# A nanobody against an Actinomycetes multiubiquitin domain-containing protein

The starting design is a 118-residue nanobody set against the strands and loops of a multiubiquitin domain-containing protein from Actinomycetes. All structures and binding effects described here come from computation, and none has been measured.

Target sequence: MTATASTVKGKPNTVINIHINDEHYKVTRGAMTGAELAQLAGVPVGNQLFLEVPGAGDDRPIAPAETVELKSGMRFYDVPVGNLG

Starting nanobody: QVQLQESGGGLVQAGGSLRLSCAASGTLFSDNAMGWYRQAPGKEREFVATILKGGYALYADSVKGRFTISRDNAKNTVYLQMNSLKPEDTAVYYCAVIEIRGPSEIYWGQGTQVTVSS

Numbering is sequential along each chain, and residues belong to the nanobody unless marked as the target's.

The framework holds the target's C-terminal tail, P80 to G85, through Y37, E44, R45, F47 and W108. In CDR2, T50 rests on target V79, while L52, Y56 and L58 gather around target F50. The backbone from G54 to Y56 hydrogen-bonds to target D58. In CDR3, I100 meets target Y77, and R101 forms a salt bridge with target E52 near the like-charged target R75.

Each variant is compared with the reference, the best design up to that point.

## T50Q, L58W and R101L

Together, T50Q, L58W and R101L are expected to reduce affinity greatly. The variant cannot be placed reliably, so its contacts are unknown. Leucine cannot keep the salt bridge to target E52, and tryptophan may crowd target Q48 and F50.

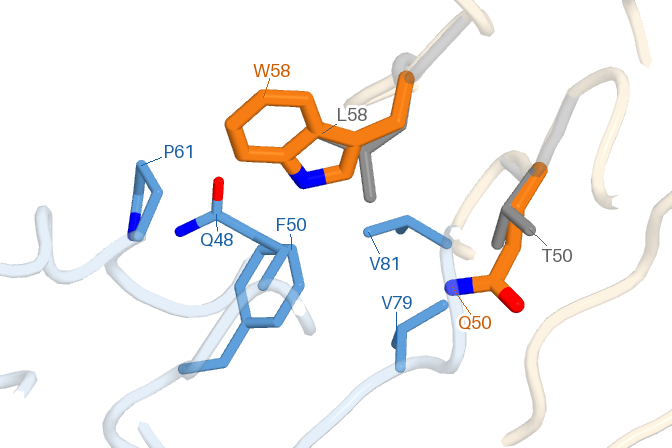
L58W and T50Q are overlaid on the reference pose near target Q48, F50 and V79, with old side chains gray, new ones orange and target residues blue. Only one of the repeated predictions is pictured each time, with dashes for its possible hydrogen bonds; the text goes by what most predictions agree on, which may be fewer bonds.

## T50V, L52R, R101Y and S104N

A large loss of affinity is predicted for T50V, L52R, R101Y and S104N. No dependable pose emerges. Plausible costs are a charge where L52 lay against target F50 and the removal of the arginine paired with target E52.

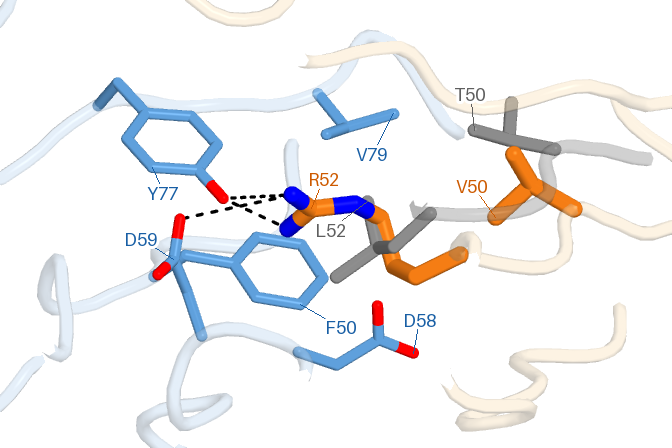
L52R and T50V appear beside target F50, D58 and V79.

## L52Y, Y56S and R101S

Combining L52Y, Y56S and R101S is expected to reduce affinity sharply. The binding geometry is uncertain, but serine is probably too short to replace either Y56's cover of target F50 and P61 or R101's reach to target E52.

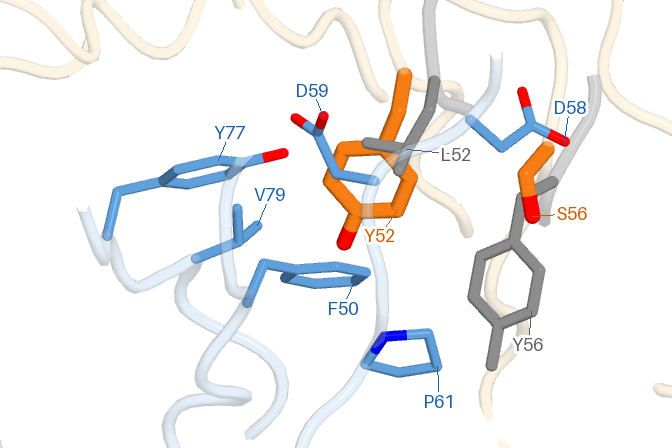
L52Y and Y56S are shown with target F50, D58 and P61.

## I100V, P103R and S104G

The mutations I100V, P103R and S104G are expected to enhance affinity, and this variant becomes the reference. V100 keeps the contact with target Y77. R103 grazes target N21 and D22, where proline had no lasting contact, and G104 gives up only marginal ones. R101 now also packs against target E52. The loop may settle better, with added positive charge near an acidic patch, though no single mutation can be credited.

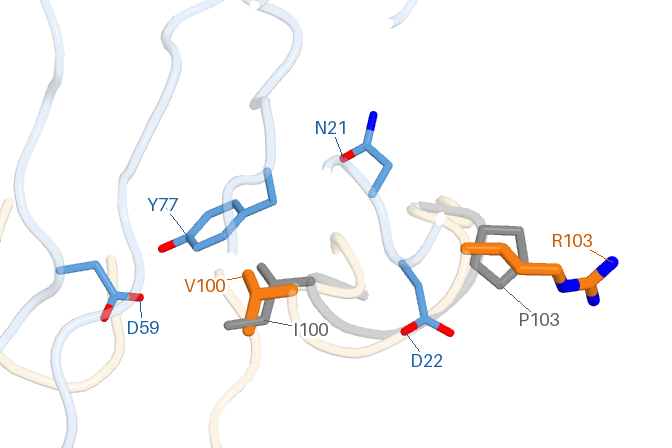
I100V and P103R are drawn with target N21, D22 and Y77.

## L52R, Y56R, L58S and R103Y

Predicted affinity falls steeply with L52R, Y56R, L58S and R103Y. Although no trustworthy pose is available, the hydrophobic side chains around target F50 all become charged or polar, which probably dismantles that patch.

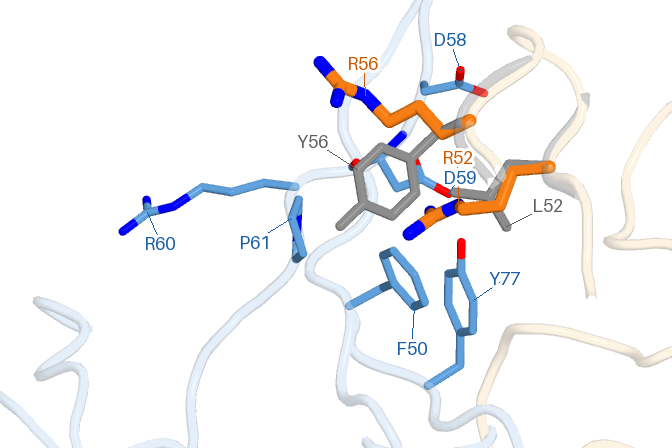
Y56R and L52R are overlaid on the reference pose near target F50, D58 and P61.

## T50V, L58N and G102K

The variant carrying T50V, L58N and G102K is expected to reduce affinity. V50 still meets target V79, but N58 leaves target F50 and only brushes target Q48. K102 loses glycine's backbone hydrogen bond to target D22, and F47 loses its bond to target G82. A new salt bridge from K53 to target D59 apparently does not compensate.

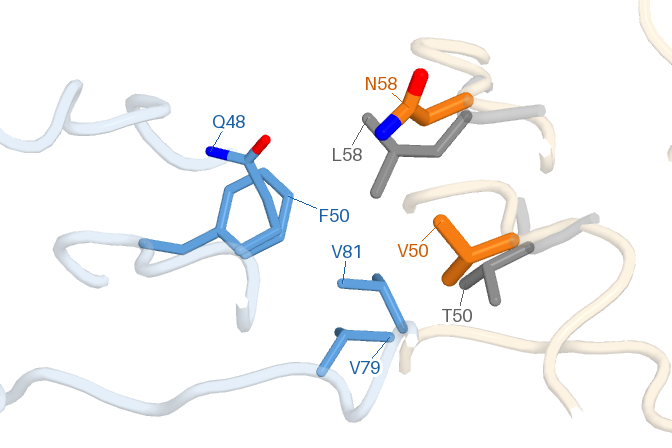
L58N and T50V appear with target Q48, F50 and V79.

## D31N, G54S and V100T

Weaker binding is predicted for D31N, G54S and V100T. N31 makes no lasting contact, and T100 stays on target Y77. S54 hydrogen-bonds to target D58, but the backbones of G55 and Y56 release that residue. This suggests that glycine lets the turn present its backbone to the carboxylate.

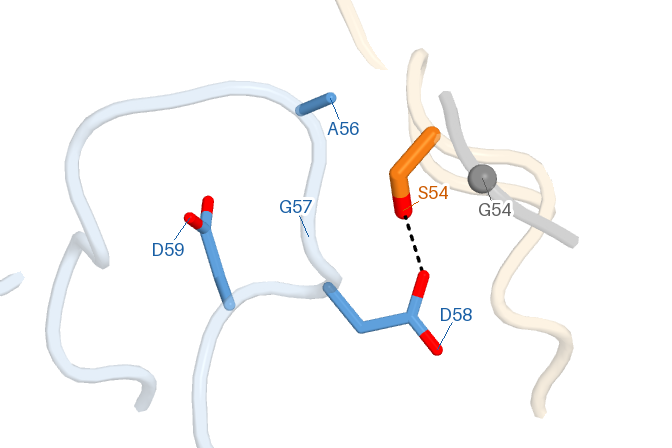
G54S is shown beside the target loop from A56 to D59.

## L52D, G102K, R103A and I106W

Introducing L52D, G102K, R103A and I106W is expected to reduce affinity severely. With no reliable placement, the cause is conjectural. D52 would set a negative charge against target F50 and D58, and K102 may again disturb the backbone bond to target D22.

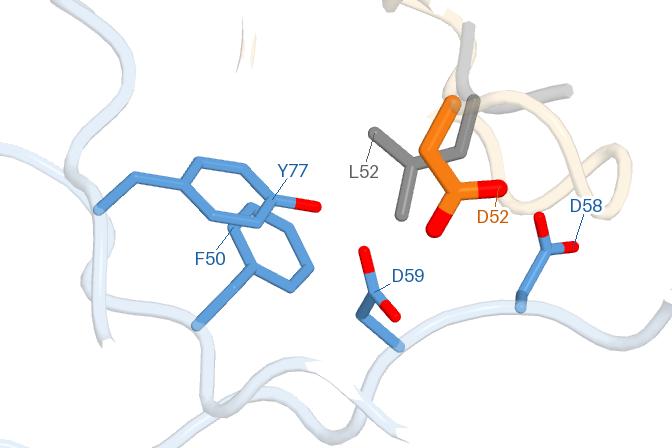
L52D is overlaid on the reference pose near target F50, D58 and D59.

## G54H, Y56F and R101Y

With G54H, Y56F and R101Y, modelled affinity declines. H54 lies along target A56 to D58, and F56 keeps tyrosine's packing, but both positions lose their backbone bonds to target D58. Y101 touches target D22 and Y77 and trades the salt bridge to target E52 for a hydrogen bond. The new contacts seem a poor exchange for those anchors.

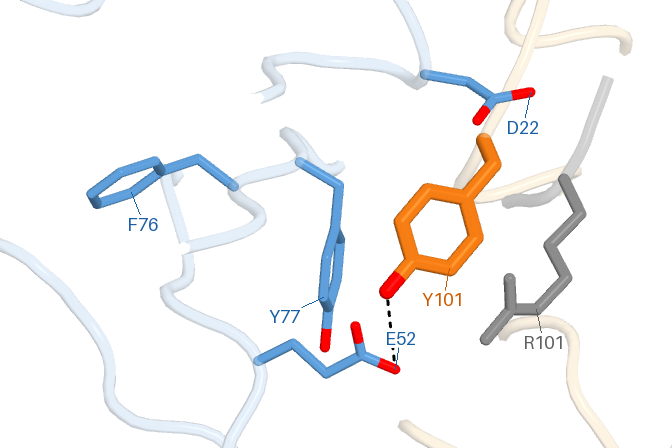
R101Y is shown near target D22, E52 and Y77, with the reference nanobody overlaid on the variant's pose.

## K53V, I98L and R101Y

The set K53V, I98L and R101Y is expected to reduce affinity greatly. Its pose is unresolved. Valine has no side-chain donor for the bond K53 made to the backbone of target G55, and tyrosine lacks the charge that paired with target E52, so either could contribute.

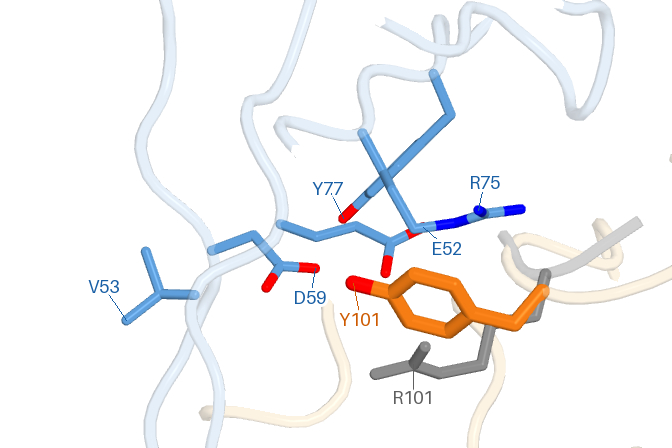
R101Y is overlaid on the reference pose near target E52, R75 and Y77.

## Y56W, L58Y and R101Y

The aromatic mutations Y56W, L58Y and R101Y are expected to reduce affinity. W56 keeps target F50 and D58 and reaches target Q48 and V81, while Y58 shifts to target V81. Y101 hydrogen-bonds to target D59, but the salt bridge is gone. Y37 and R45 also lose hydrogen bonds to the target's tail, suggesting that the larger rings unsettle the framework's grip.

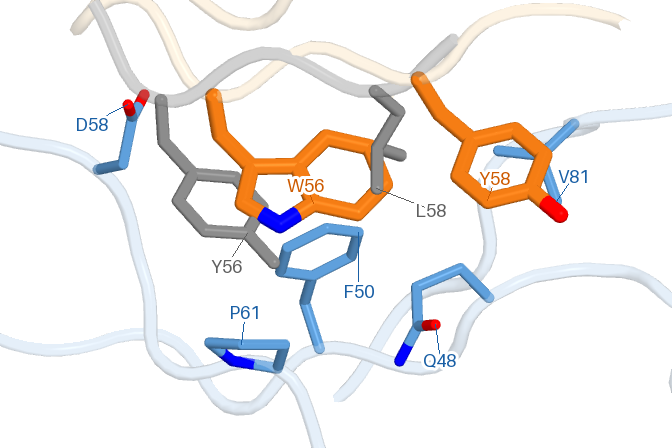
Y56W and L58Y are drawn with target Q48, F50 and V81.

## T50L, L52I and I98T

Predicted affinity rises with T50L, L52I and I98T, and all three enter the reference. L50 spans target F50 and V79, where threonine reached only the latter. I52 keeps target F50 and exchanges target D58 for D59, and T98 turns a glancing contact with target V79 into packing. K53 gains a salt bridge to target D59 and a bond to the backbone of target V53. These gains appear to outweigh L58's departure from target F50.

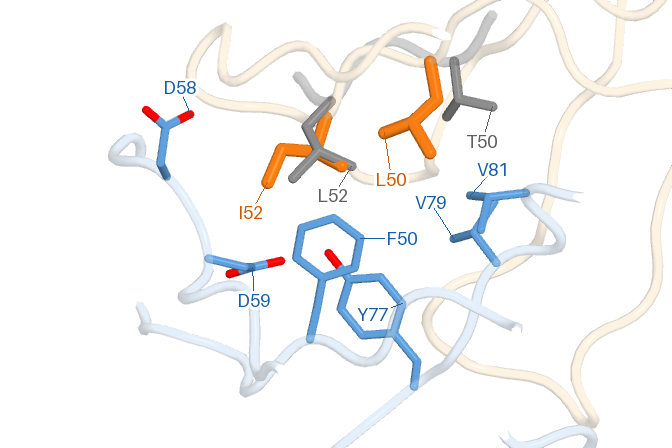
L52I and T50L appear with target F50, D59 and V79.

## G54S, G55V and R101K

Together, G54S, G55V and R101K are expected to reduce affinity sharply. K101 preserves the salt bridge to target E52, but S54 and V55 lose the glycines' backbone bonds to target D58. R45 and F47 lose theirs to the target's tail. Keeping the charge at 101 is evidently not enough when the turn also changes.

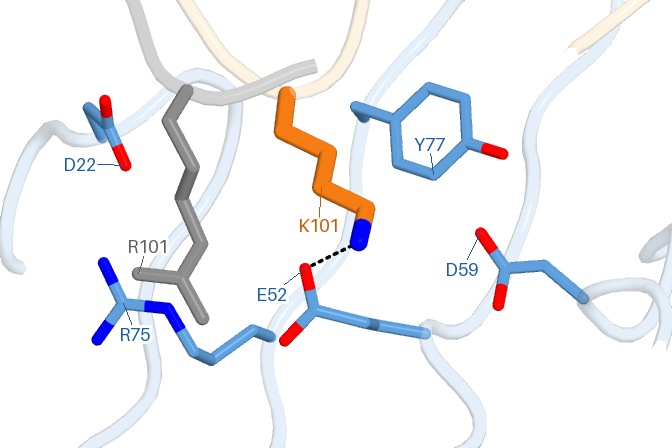
R101K is shown among target E52, R75 and Y77.

## D31N, A33P, I52L and K53R

The combination D31N, A33P, I52L and K53R is expected to enhance affinity and is carried forward. P33 sits against target Y77 and V79, where alanine only skimmed V79. The restored L52 touches target F50, D58 and D59. R53 retains lysine's interactions, adds a hydrogen bond to the backbone of target G57, and binds target D58 through its own backbone. Arginine's broad array of donors plausibly suits this loop's carbonyls. N31 has no steady partner.

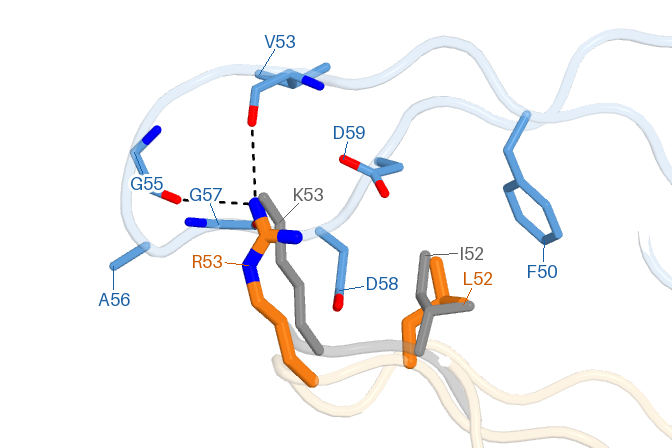
K53R and I52L are drawn with target F50, V53 and G55 to D59.

## L50H, Y56A and R101N

Much weaker binding is predicted for L50H, Y56A and R101N. H50 keeps leucine's partners and adds target Q48. A56 retains the backbone bond to target D58 but no longer covers target F50 and P61, and N101 scarcely reaches target E52. The missing ring and salt bridge are the likely costs.

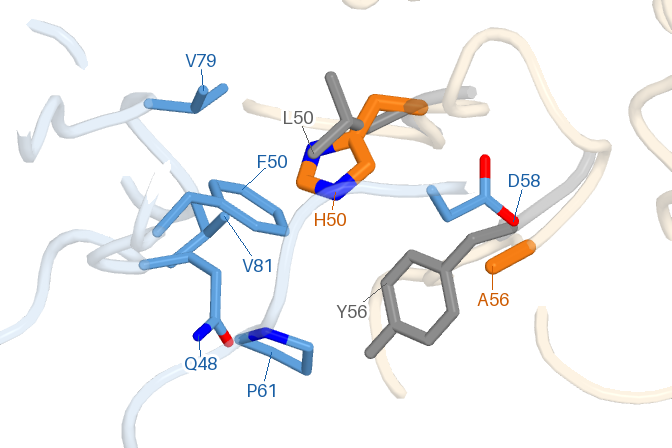
L50H and Y56A appear with target Q48, F50, P61 and V79.

## L50V, G55W and I106W

The mutations L50V, G55W and I106W are expected to reduce affinity greatly. The shorter V50 loses target F50, while W55 keeps the backbone bond to target D58. W106 extends from target P80 onto V79 as P33 and T98 lose that valine, perhaps displaced by the indole. R103 also stops packing against target E23.

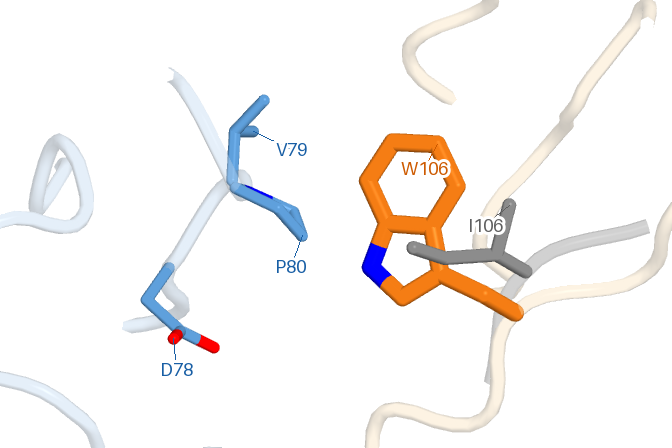
I106W is shown beside target D78, V79 and P80.

## The resulting design

The best design carries D31N, A33P, T50L, K53R, I98T, I100V, P103R and S104G. It is expected to bind far more strongly than the starting nanobody, although confidence in its modelled interface is moderate.

Final nanobody: QVQLQESGGGLVQAGGSLRLSCAASGTLFSNNPMGWYRQAPGKEREFVALILRGGYALYADSVKGRFTISRDNAKNTVYLQMNSLKPEDTAVYYCAVTEVRGRGEIYWGQGTQVTVSS

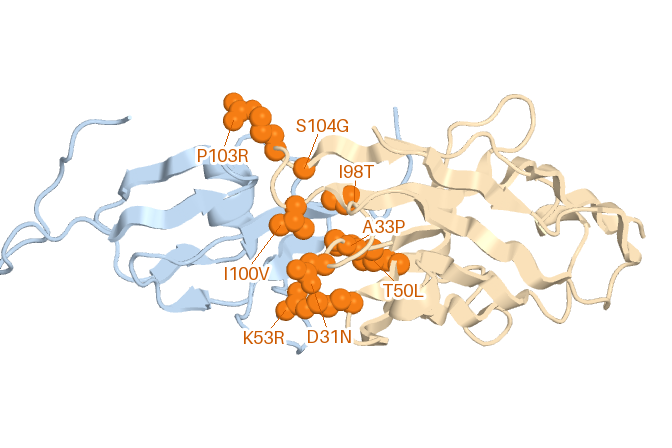
The whole complex shows the target in pale blue and the nanobody in pale orange, with side chains that differ from the start as orange spheres.

## What this target asks of a binder

Because mutations come in groups, preferences at single positions are inferences. The predictions favor close, mostly nonpolar cover for target F50, Y77 and V79: proline at 33, leucine at 50, leucine or isoleucine at 52, tyrosine at 56, and compact threonine and valine at 98 and 100. L58 borders this patch at target Q48.

For the target's acidic residues, they favor glycines at 54 and 55, whose backbones bind target D58, and arginines at 53, 101 and 103, paired with target D59, E52 and E23 respectively. Framework residues Y37, E44, R45, F47 and W108, together with I106, should stay seated on the target's tail.

The predictions disfavor charged or aromatic residues at 52, side chains in the glycine turn, lysine at 102 and tryptophan at 106. Every variant that replaces Y56, L58 or R101 is also expected to bind more weakly, even when it adds contacts, so the modelled results favor building around those residues.